Researcher: The target is integration host factor subunit alpha from Alphaproteobacteria, part of a DNA-bending protein. The site spans hydrophobic helix surfaces and strands bearing basic residues. The design is an 88-residue minibinder.

Target sequence: MQNNITRDDIAEFIHDEFGLTKKDCNLLVNDIVDEIIDGLNKKKIVKIHNFGTFKLKRKNSRIGRNPKTKENVIIEPRNVITFIPSRKLLKKLNEQQSI

Starting binder: PFFLSNFMKKFYIFVLSLVAPVNPELASEDGIIKFLNGDEEMLAELEELKEKYLGEPGLDDGEVDFDDFEEMMNEAMMIALKHVKKRQ

In silico complex, binder last:
């Protein structure tokens, strides 16, 4: 095992430390993550009401440079996710920066 | 002192909203923002998470590889839950 944290690890932690039933822990953890992943696969965009939007973007193959080794490498095409917060959330965050 | 990047701050606020049922303070945007600002150790862990998932070649600012997204979400939730428990 690579020390990766699984959904079961999170559900067990919530059950043991916060006292929710395992059914409620699984609903909390599994349904939201699955809905985001499935929505990005199908529609390339998932909007979470009051929080923001996840967008799936395809990046084409290109040549990059590893700054540590100075080697040119081919960066394979990949899918990447960006997160854009809602306007309401963004305004609250920007209020912290004005001072 | 560690400062979160704009992306990690925005992303982690969403993560805190996902785990909000464990702590009523996280049920509002104001409570989440207070929690985010009150823990330098948590912020340092989030910078390490940022380097792990956002610091690889081929990613622009604010991008996460889709194949890594679930693992990043799980690690972020565990960071949040441990620090929520610590503050209780």
């Amino acid at each position: 095992m690579q020390n990766n944290i699984t959904r079961d690890d999170i559900a067990e932690f919530i059950h043991d430390e916060f006292g929710l039933t395992k059914k409620d822990c699984n609903l909390l953890v599994n349904d939201i993550v699955d809905e985001i992943i499935d929505g990005l696969n199908k529609k390339k965009i998932v909007k979470i009401h009051n929080f923001g939007t996840f967008k799936l973007k395809r990046k084409n193959s290109r040549i990059g440079r590893n700054p540590k080794t100075k080697e040119n490498v081919i960066i394979e095409p990949r899918n990447v996710i960006t997160f854009i917060p809602s306007r309401k959330l963004l305004k609250k965050l920007n209020e912290q920066q004005s001072i | 002192p560690f400062f979160l990047s704009n992306f990690m701050k925005k992303f982690y606020i969403f993560v805190l909203s996902l785990v909000a049922p464990v702590n009523p303070e996280l049920a509002s945007e104001d409570g989440i923002i207070k929690f985010l600002n009150g823990d330098e150790e948590m912020l340092a862990e989030l910078e390490e998470l940022k380097e792990k998932y956002l610091g690889e070649p081929g990613l622009d600012d604010g991008e996460v590889d889709f194949d890594d997204f679930e693992e990043m979400m799980n690690e972020a939730m565990m960071i949040a839950l441990k620090h929520v428990k610590k503050r209780q």

Modeller: All the structures and binding effects we discuss are computed predictions, not measurements.

Researcher: Binder Lys9, in the first helix, rests against target Leu93. Would Lys9 to Arg be a step backward?

Modeller: No, the prediction is more like standing still. Arginine keeps the charge but only grazes target Leu93 and Gln97. The starting binder remains our working design.

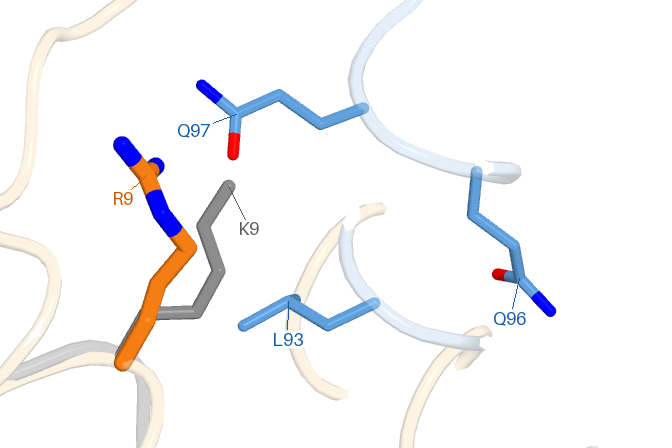
Lys9 to Arg near target Leu93, Gln96 and Gln97, with the old side chain gray, the new one orange and target residues blue. Dashes in these pictures mark polar contacts in a single prediction; the discussion ignores those that don't recur across predictions.

Researcher: Next are Asn37 to Lys, Asp65 to Thr and Glu70 to Asp. Asn37 brushes target Gln96, while the two acids pair with target Arg78 and Arg7, respectively. With only these differences, would binding remain the same?

Modeller: Yes, predicted binding is about the same, so they are set aside. Lys37 hydrogen-bonds to Gln96, Thr65 loses the salt bridge, and Asp70 keeps its own.

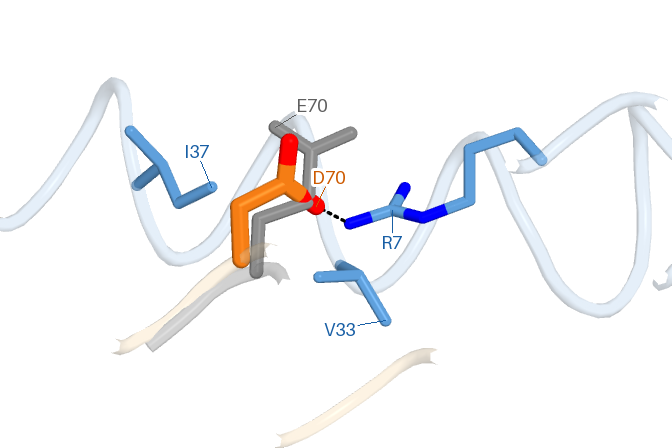
Glu70 to Asp beside target Arg7, Val33 and Ile37.

Researcher: Binder Leu18 touches target Ile32, and binder Lys82 touches target Phe13. Glu63, in the binder's loop, forms salt bridges with target Lys57 and Lys59. What do Leu18 to Met, Glu63 to Leu and Lys82 to Thr do to affinity?

Modeller: They lower predicted affinity sharply. No reliable bound arrangement emerges, so the new contacts are unknown. Removing an acid beside two lysines is a plausible cause, though any of the three could contribute.

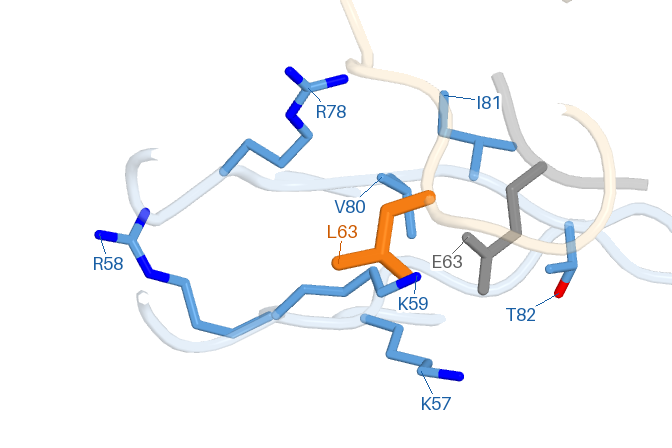
Glu63 to Leu, overlaid on the earlier pose, near target Lys57, Lys59 and Val80.

Researcher: Binder Lys10 lies against target Phe83, Pro85 and Leu90, Glu29 against target Lys92, and Asp65 pairs with target Arg78. Is binding worse or better with Lys10 to Ser, Glu29 to Ile and Asp65 to Ser?

Modeller: Better, as modelled, and this becomes the working design. Ser10 retains Phe83 and Pro85, Ile29 adds target Phe51, and Ser65 gives up the salt bridge. Binder Ile13 also reaches Phe51. Covering that aromatic ring may help, but no mutation is isolated.

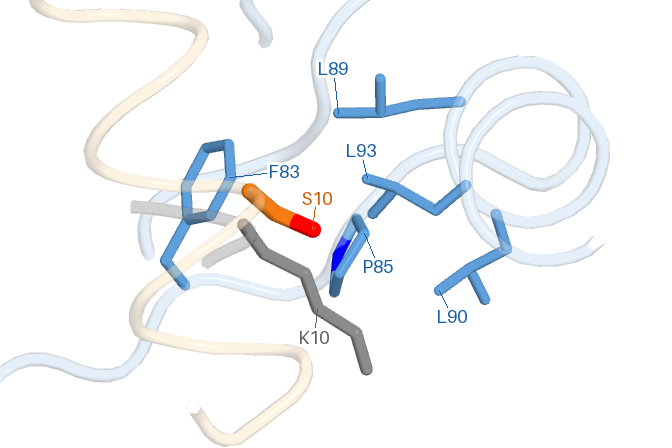
Lys10 to Ser beside target Phe83, Pro85 and Leu90.

Researcher: Binder Glu63 still pairs with target Lys57 and Lys59. Would you rate Glu63 to Asp positive, negative or null for affinity?

Modeller: Null, by prediction, so Glu63 stays. The shorter acid loses Lys59 but keeps Lys57 and hydrogen-bonds to target Thr82, which apparently suffices.

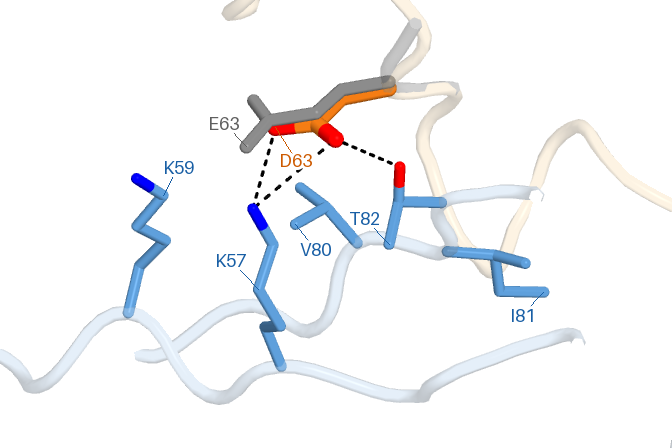
Glu63 to Asp with target Lys57, Lys59 and Thr82.

Researcher: Glu70, in the binder's last helix, has a salt bridge to target Arg7. What happens to binding with Glu70 to Gln?

Modeller: It is expected to stay put, and Glu70 is retained. Glutamine only skims Arg7 and its surroundings, suggesting that this salt bridge contributes little.

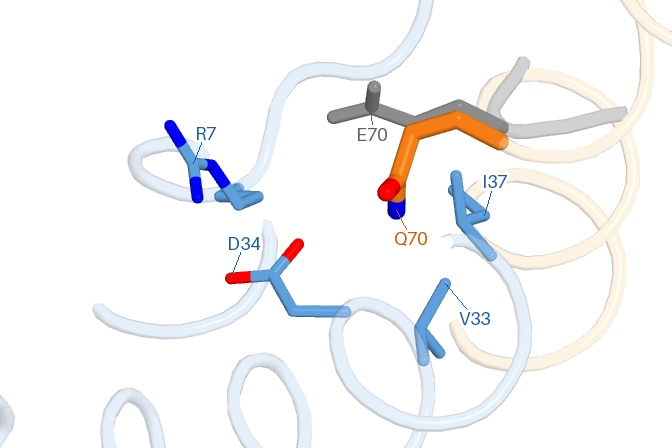
Glu70 to Gln near target Arg7, Val33, Asp34 and Ile37.

Researcher: Binder Ser10 touches target Phe83 and Pro85; Ile33 touches target Lys92, Leu93 and Gln96; Val64 pairs backbones with target Ile81. Would Ser10 to Leu, Ile33 to Ser and Val64 to Trp be a step backward?

Modeller: Yes, predicted binding worsens greatly. Leu10 adds target Leu89 and Leu93, Ser33 hydrogen-bonds to Gln96, and Trp64 adds target Phe54. However, position 33 leaves Lys92 and Leu93, and binder Asn6, Phe7 and Lys9 lose contacts. The first helix may sit less well.

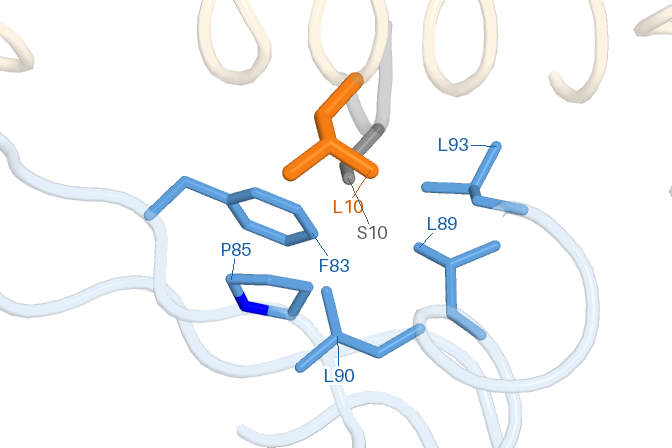
Ser10 to Leu among target Phe83, Pro85, Leu89 and Leu93.

Researcher: Asp30, in the binder's second helix, pairs with target Lys92. If Asp30 to Ile were the only difference from the working design, would binding remain the same?

Modeller: No, it is predicted to decrease. Ile30 finds no lasting partner, and some first-helix contacts disappear. The salt bridge probably helps position this region.

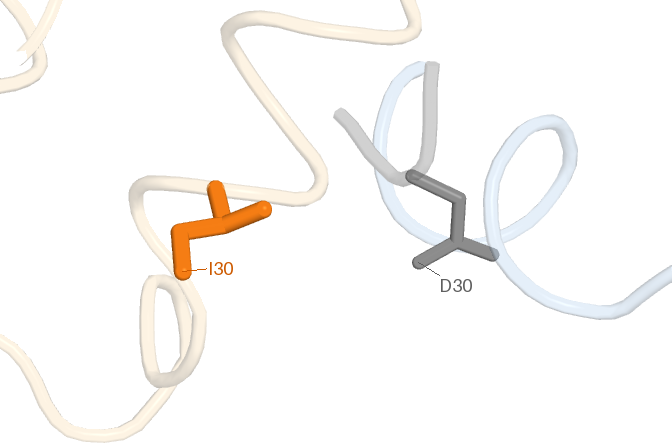
Asp30 to Ile, with the old binder overlaid on the new pose and no target residue near enough to draw.

Researcher: Binder Ser10 meets target Phe83 and Pro85, Glu63 meets the two target lysines, and Lys85 touches target Phe18 and bonds to the backbone of target Glu17. What do Ser10 to Asp, Glu63 to Ile and Lys85 to Asp do to affinity?

Modeller: Computed affinity falls steeply, with no dependable pose. Losing the loop's acid or placing an acid near Glu17 could each hurt, as could Asp10.

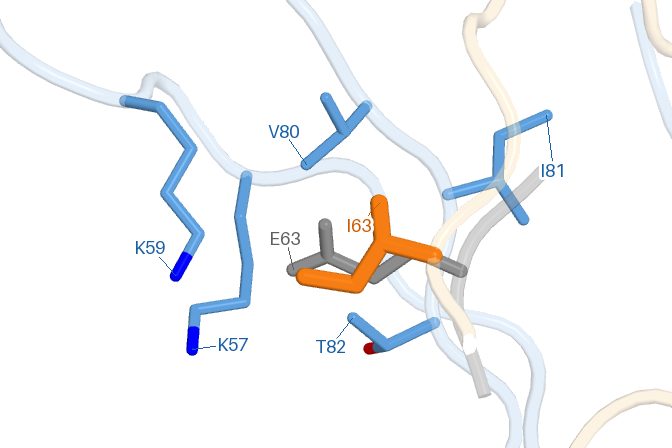
Glu63 to Ile near target Lys57, Lys59 and Val80.

Researcher: The backbone of binder loop residue Gly58 hydrogen-bonds to target Arg62. Is binding worse or better with Gly58 to Ile?

Modeller: Neither, in the prediction, so glycine stays. Ile58 touches target Ile75 and its backbone bonds to target Arg78, but neighbouring binder residues lose their hold on Arg78. The gains and losses may cancel.

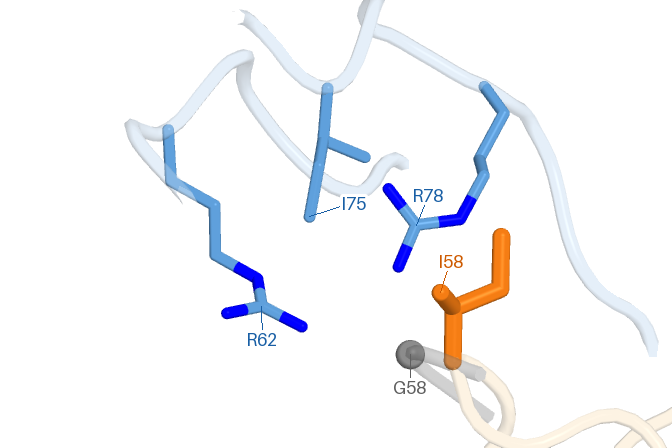
Gly58 to Ile with target Arg62, Ile75 and Arg78.

Researcher: Binder Val22, Leu59 and Glu70 contact target Phe18, Arg78 and Arg7, respectively. How do you rate Val22 to Trp, Leu59 to Trp and Glu70 to Tyr?

Modeller: Negative for predicted affinity. Trp22 adds target Ile14, Leu20 and Leu28, while Tyr70 bonds to Arg7 and lies against target Val33 and Ile37. Trp59 hardly reaches Arg78, and binder Glu56 and Pro57 lose it too. Disturbing the loop may outweigh the added packing.

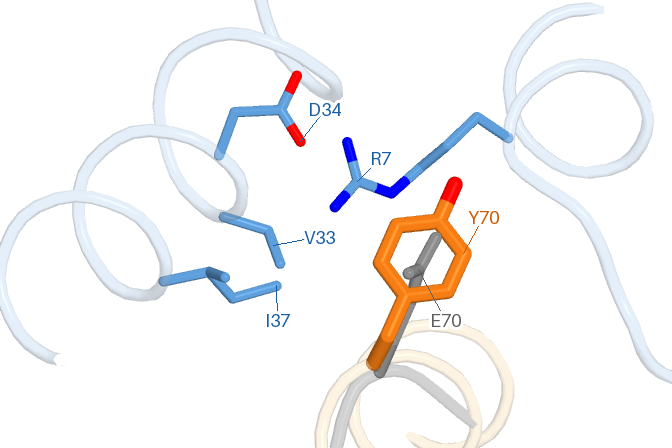
Glu70 to Tyr beside target Arg7, Val33 and Ile37.

Researcher: Binder Ser10 sits on target Phe83 and Pro85, Leu59 on target Arg78, and Leu81 on target Phe13 and Ile14. What happens in the variant with Ser10 to Asn, Leu59 to Trp and Leu81 to Met?

Modeller: Modelled binding goes far down. The binder cannot be placed with confidence, so contacts cannot explain why.

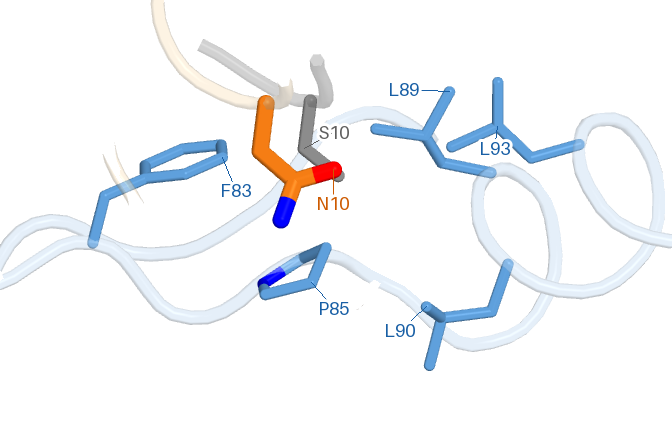
Ser10 to Asn near target Phe83, Pro85 and Leu90.

Researcher: Consider Lys9 to Arg, Val22 to Phe and Ile32 to Gln. Lys9 touches target Leu93, Val22 touches target Phe18, and binder Ile32 has no stable target contact. Would these be a step backward?

Modeller: No, a predicted step forward, and all three enter the working design. Arg9 bonds to the Leu93 backbone, Phe22 covers target Ile14, Phe18 and Leu20, and Gln32 brushes target Phe51. Filling that hydrophobic patch may help, but Phe22 is not isolated, and tryptophan reaches the same patch in a poorer variant.

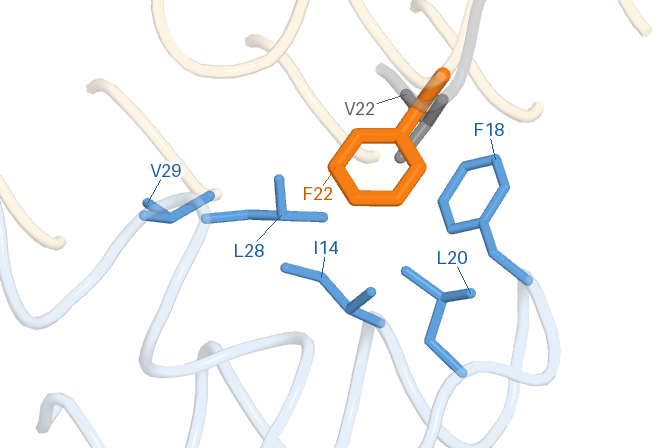
Val22 to Phe among target Ile14, Phe18 and Leu20.

Researcher: Binder Glu63 pairs with the target lysines, Asn74 bonds to the backbone of target Ile5, and Met78 nestles among target Ile5, Asp9, Ile10 and Phe13. With just Glu63 to Tyr, Asn74 to Gln and Met78 to Asn, would binding remain the same?

Modeller: No, a large decrease is predicted, and the pose shifts. Tyr63 touches the lysines without salt bridges, Gln74 only grazes target Asn30, and Asn78 has no steady partner. Losing charge pairing and hydrophobic packing together is the likely cost.

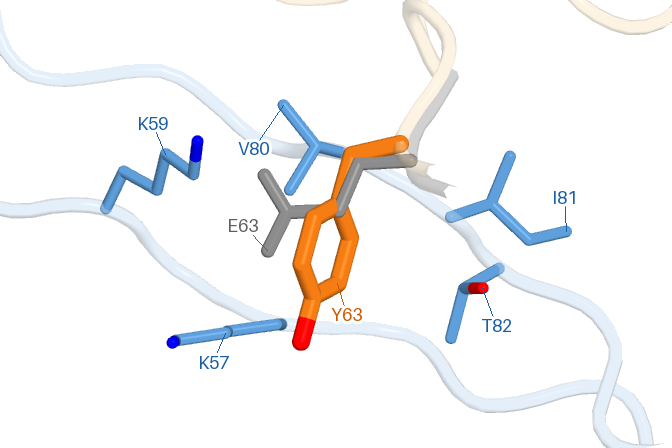
Glu63 to Tyr beside target Lys57, Lys59, Val80 and Thr82.

Researcher: Binder Ser17 touches target Phe51, Asp30 pairs with target Lys92, and Glu63 with target Lys57 and Lys59. What do Ser17 to Ala, Asp30 to Ala and Glu63 to Arg do to affinity?

Modeller: They lower it greatly in the prediction, leaving no trustworthy pose. Two acids are gone, and Arg63 would probably repel the nearby lysines.

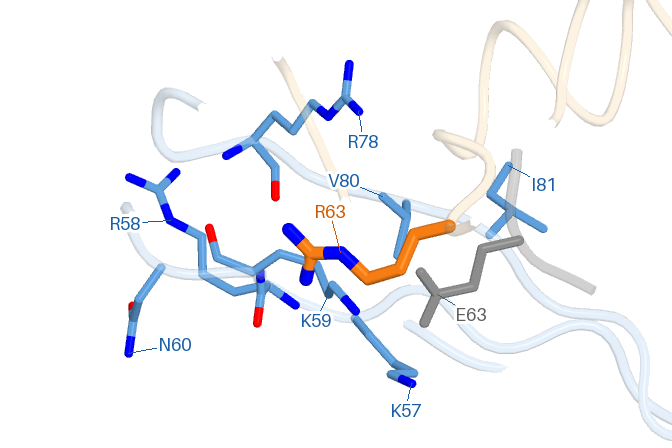
Glu63 to Arg, overlaid on the earlier pose, near target Lys57, Arg58 and Lys59.

Researcher: Binder Asn6 touches target Leu90, Phe11 touches target Phe54, and Phe14 sits among target Ile36, Ile48, Phe51 and Phe54. Is binding worse or better with Asn6 to Ser, Phe11 to Trp and Phe14 to Met?

Modeller: Worse, as computed. Ser6 bonds to target Asn94 and Trp11 adds target Phe83, but Met14 keeps only Phe54. Flexible methionine may fill that pocket less well than a ring, though the other mutations could share responsibility.

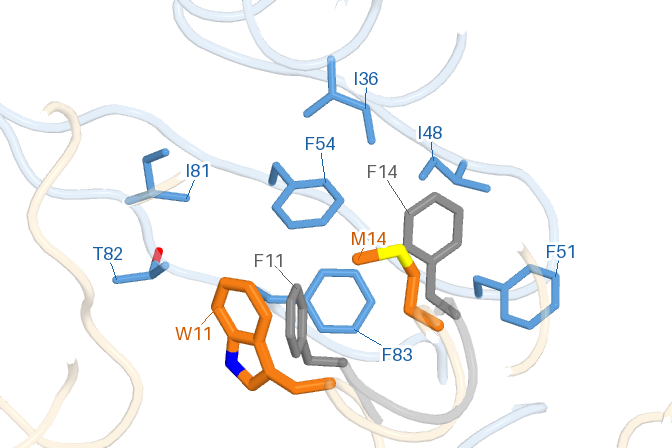
Phe14 to Met and Phe11 to Trp with target Ile36, Ile48, Phe51, Phe54 and Phe83.

Researcher: Binder Asn74 lies against target Ile5 and Thr6, hydrogen-bonding to the Ile5 backbone. Is Asn74 to Leu positive, negative or null?

Modeller: Positive for predicted affinity, so it is kept. Leucine gives up the hydrogen bond but fits against target Ile5, Thr6 and Arg7. Binder Phe69 and Met73 gain packing, while Phe14 and Met77 lose some. A nonpolar side chain here may seat the last helix better.

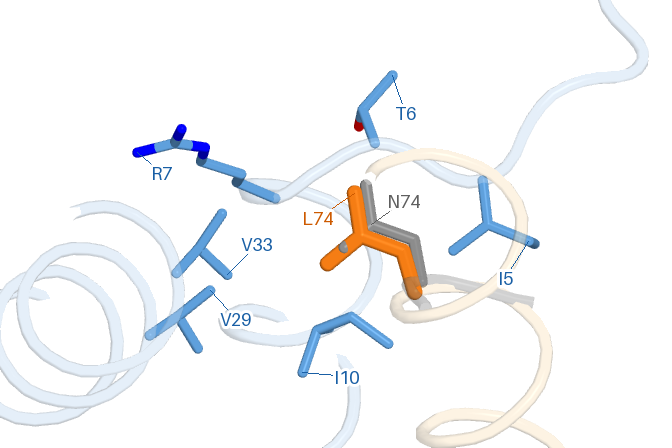
Asn74 to Leu beside target Ile5, Thr6 and Arg7.

Researcher: Which design is best overall?

Modeller: That one, with far better predicted binding than the start. It carries Lys9 to Arg, Lys10 to Ser, Val22 to Phe, Glu29 to Ile, Ile32 to Gln, Asp65 to Ser and Asn74 to Leu.

Final binder: PFFLSNFMRSFYIFVLSLVAPFNPELASIDGQIKFLNGDEEMLAELEELKEKYLGEPGLDDGEVSFDDFEEMMLEAMMIALKHVKKRQ

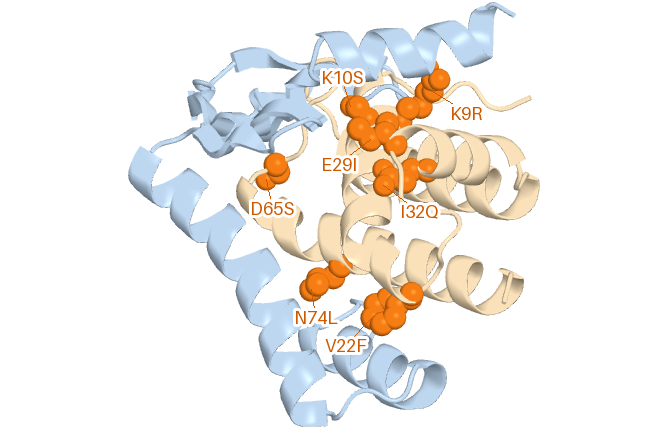
The final complex, with the target pale blue, the binder pale orange and side chains that differ from the start as orange spheres.

Researcher: What does this target want from a binder?

Modeller: The predictions favor broad hydrophobic coverage, with acids facing particular lysines. In the binder's last helix, they favor leucine at 74 and probably a nonpolar residue at 78, both against target Ile5. Combined mutations also suggest phenylalanine at 14 for the pocket around target Ile48, phenylalanine at 22 beside target Phe18, and isoleucine at 29 over target Phe51. Binder Phe66 and Phe69 pack extensively, and the backbones of Val64 and Phe66 pair with a target strand, though neither phenylalanine is varied.

They favor aspartate at binder position 30, facing target Lys92, and glutamate or aspartate at 63, facing target Lys57. Every variant without an acid at 63 fares far worse, although each carries other mutations. The salt bridges from binder positions 65 and 70 appear dispensable.

They argue against removing the acids at 30 and 63 and, less certainly, against leucine, aspartate or asparagine at binder position 10 and tryptophan at 59. Added bulk seems to bring little predicted benefit when its new contacts come at the expense of the loop or the first helix.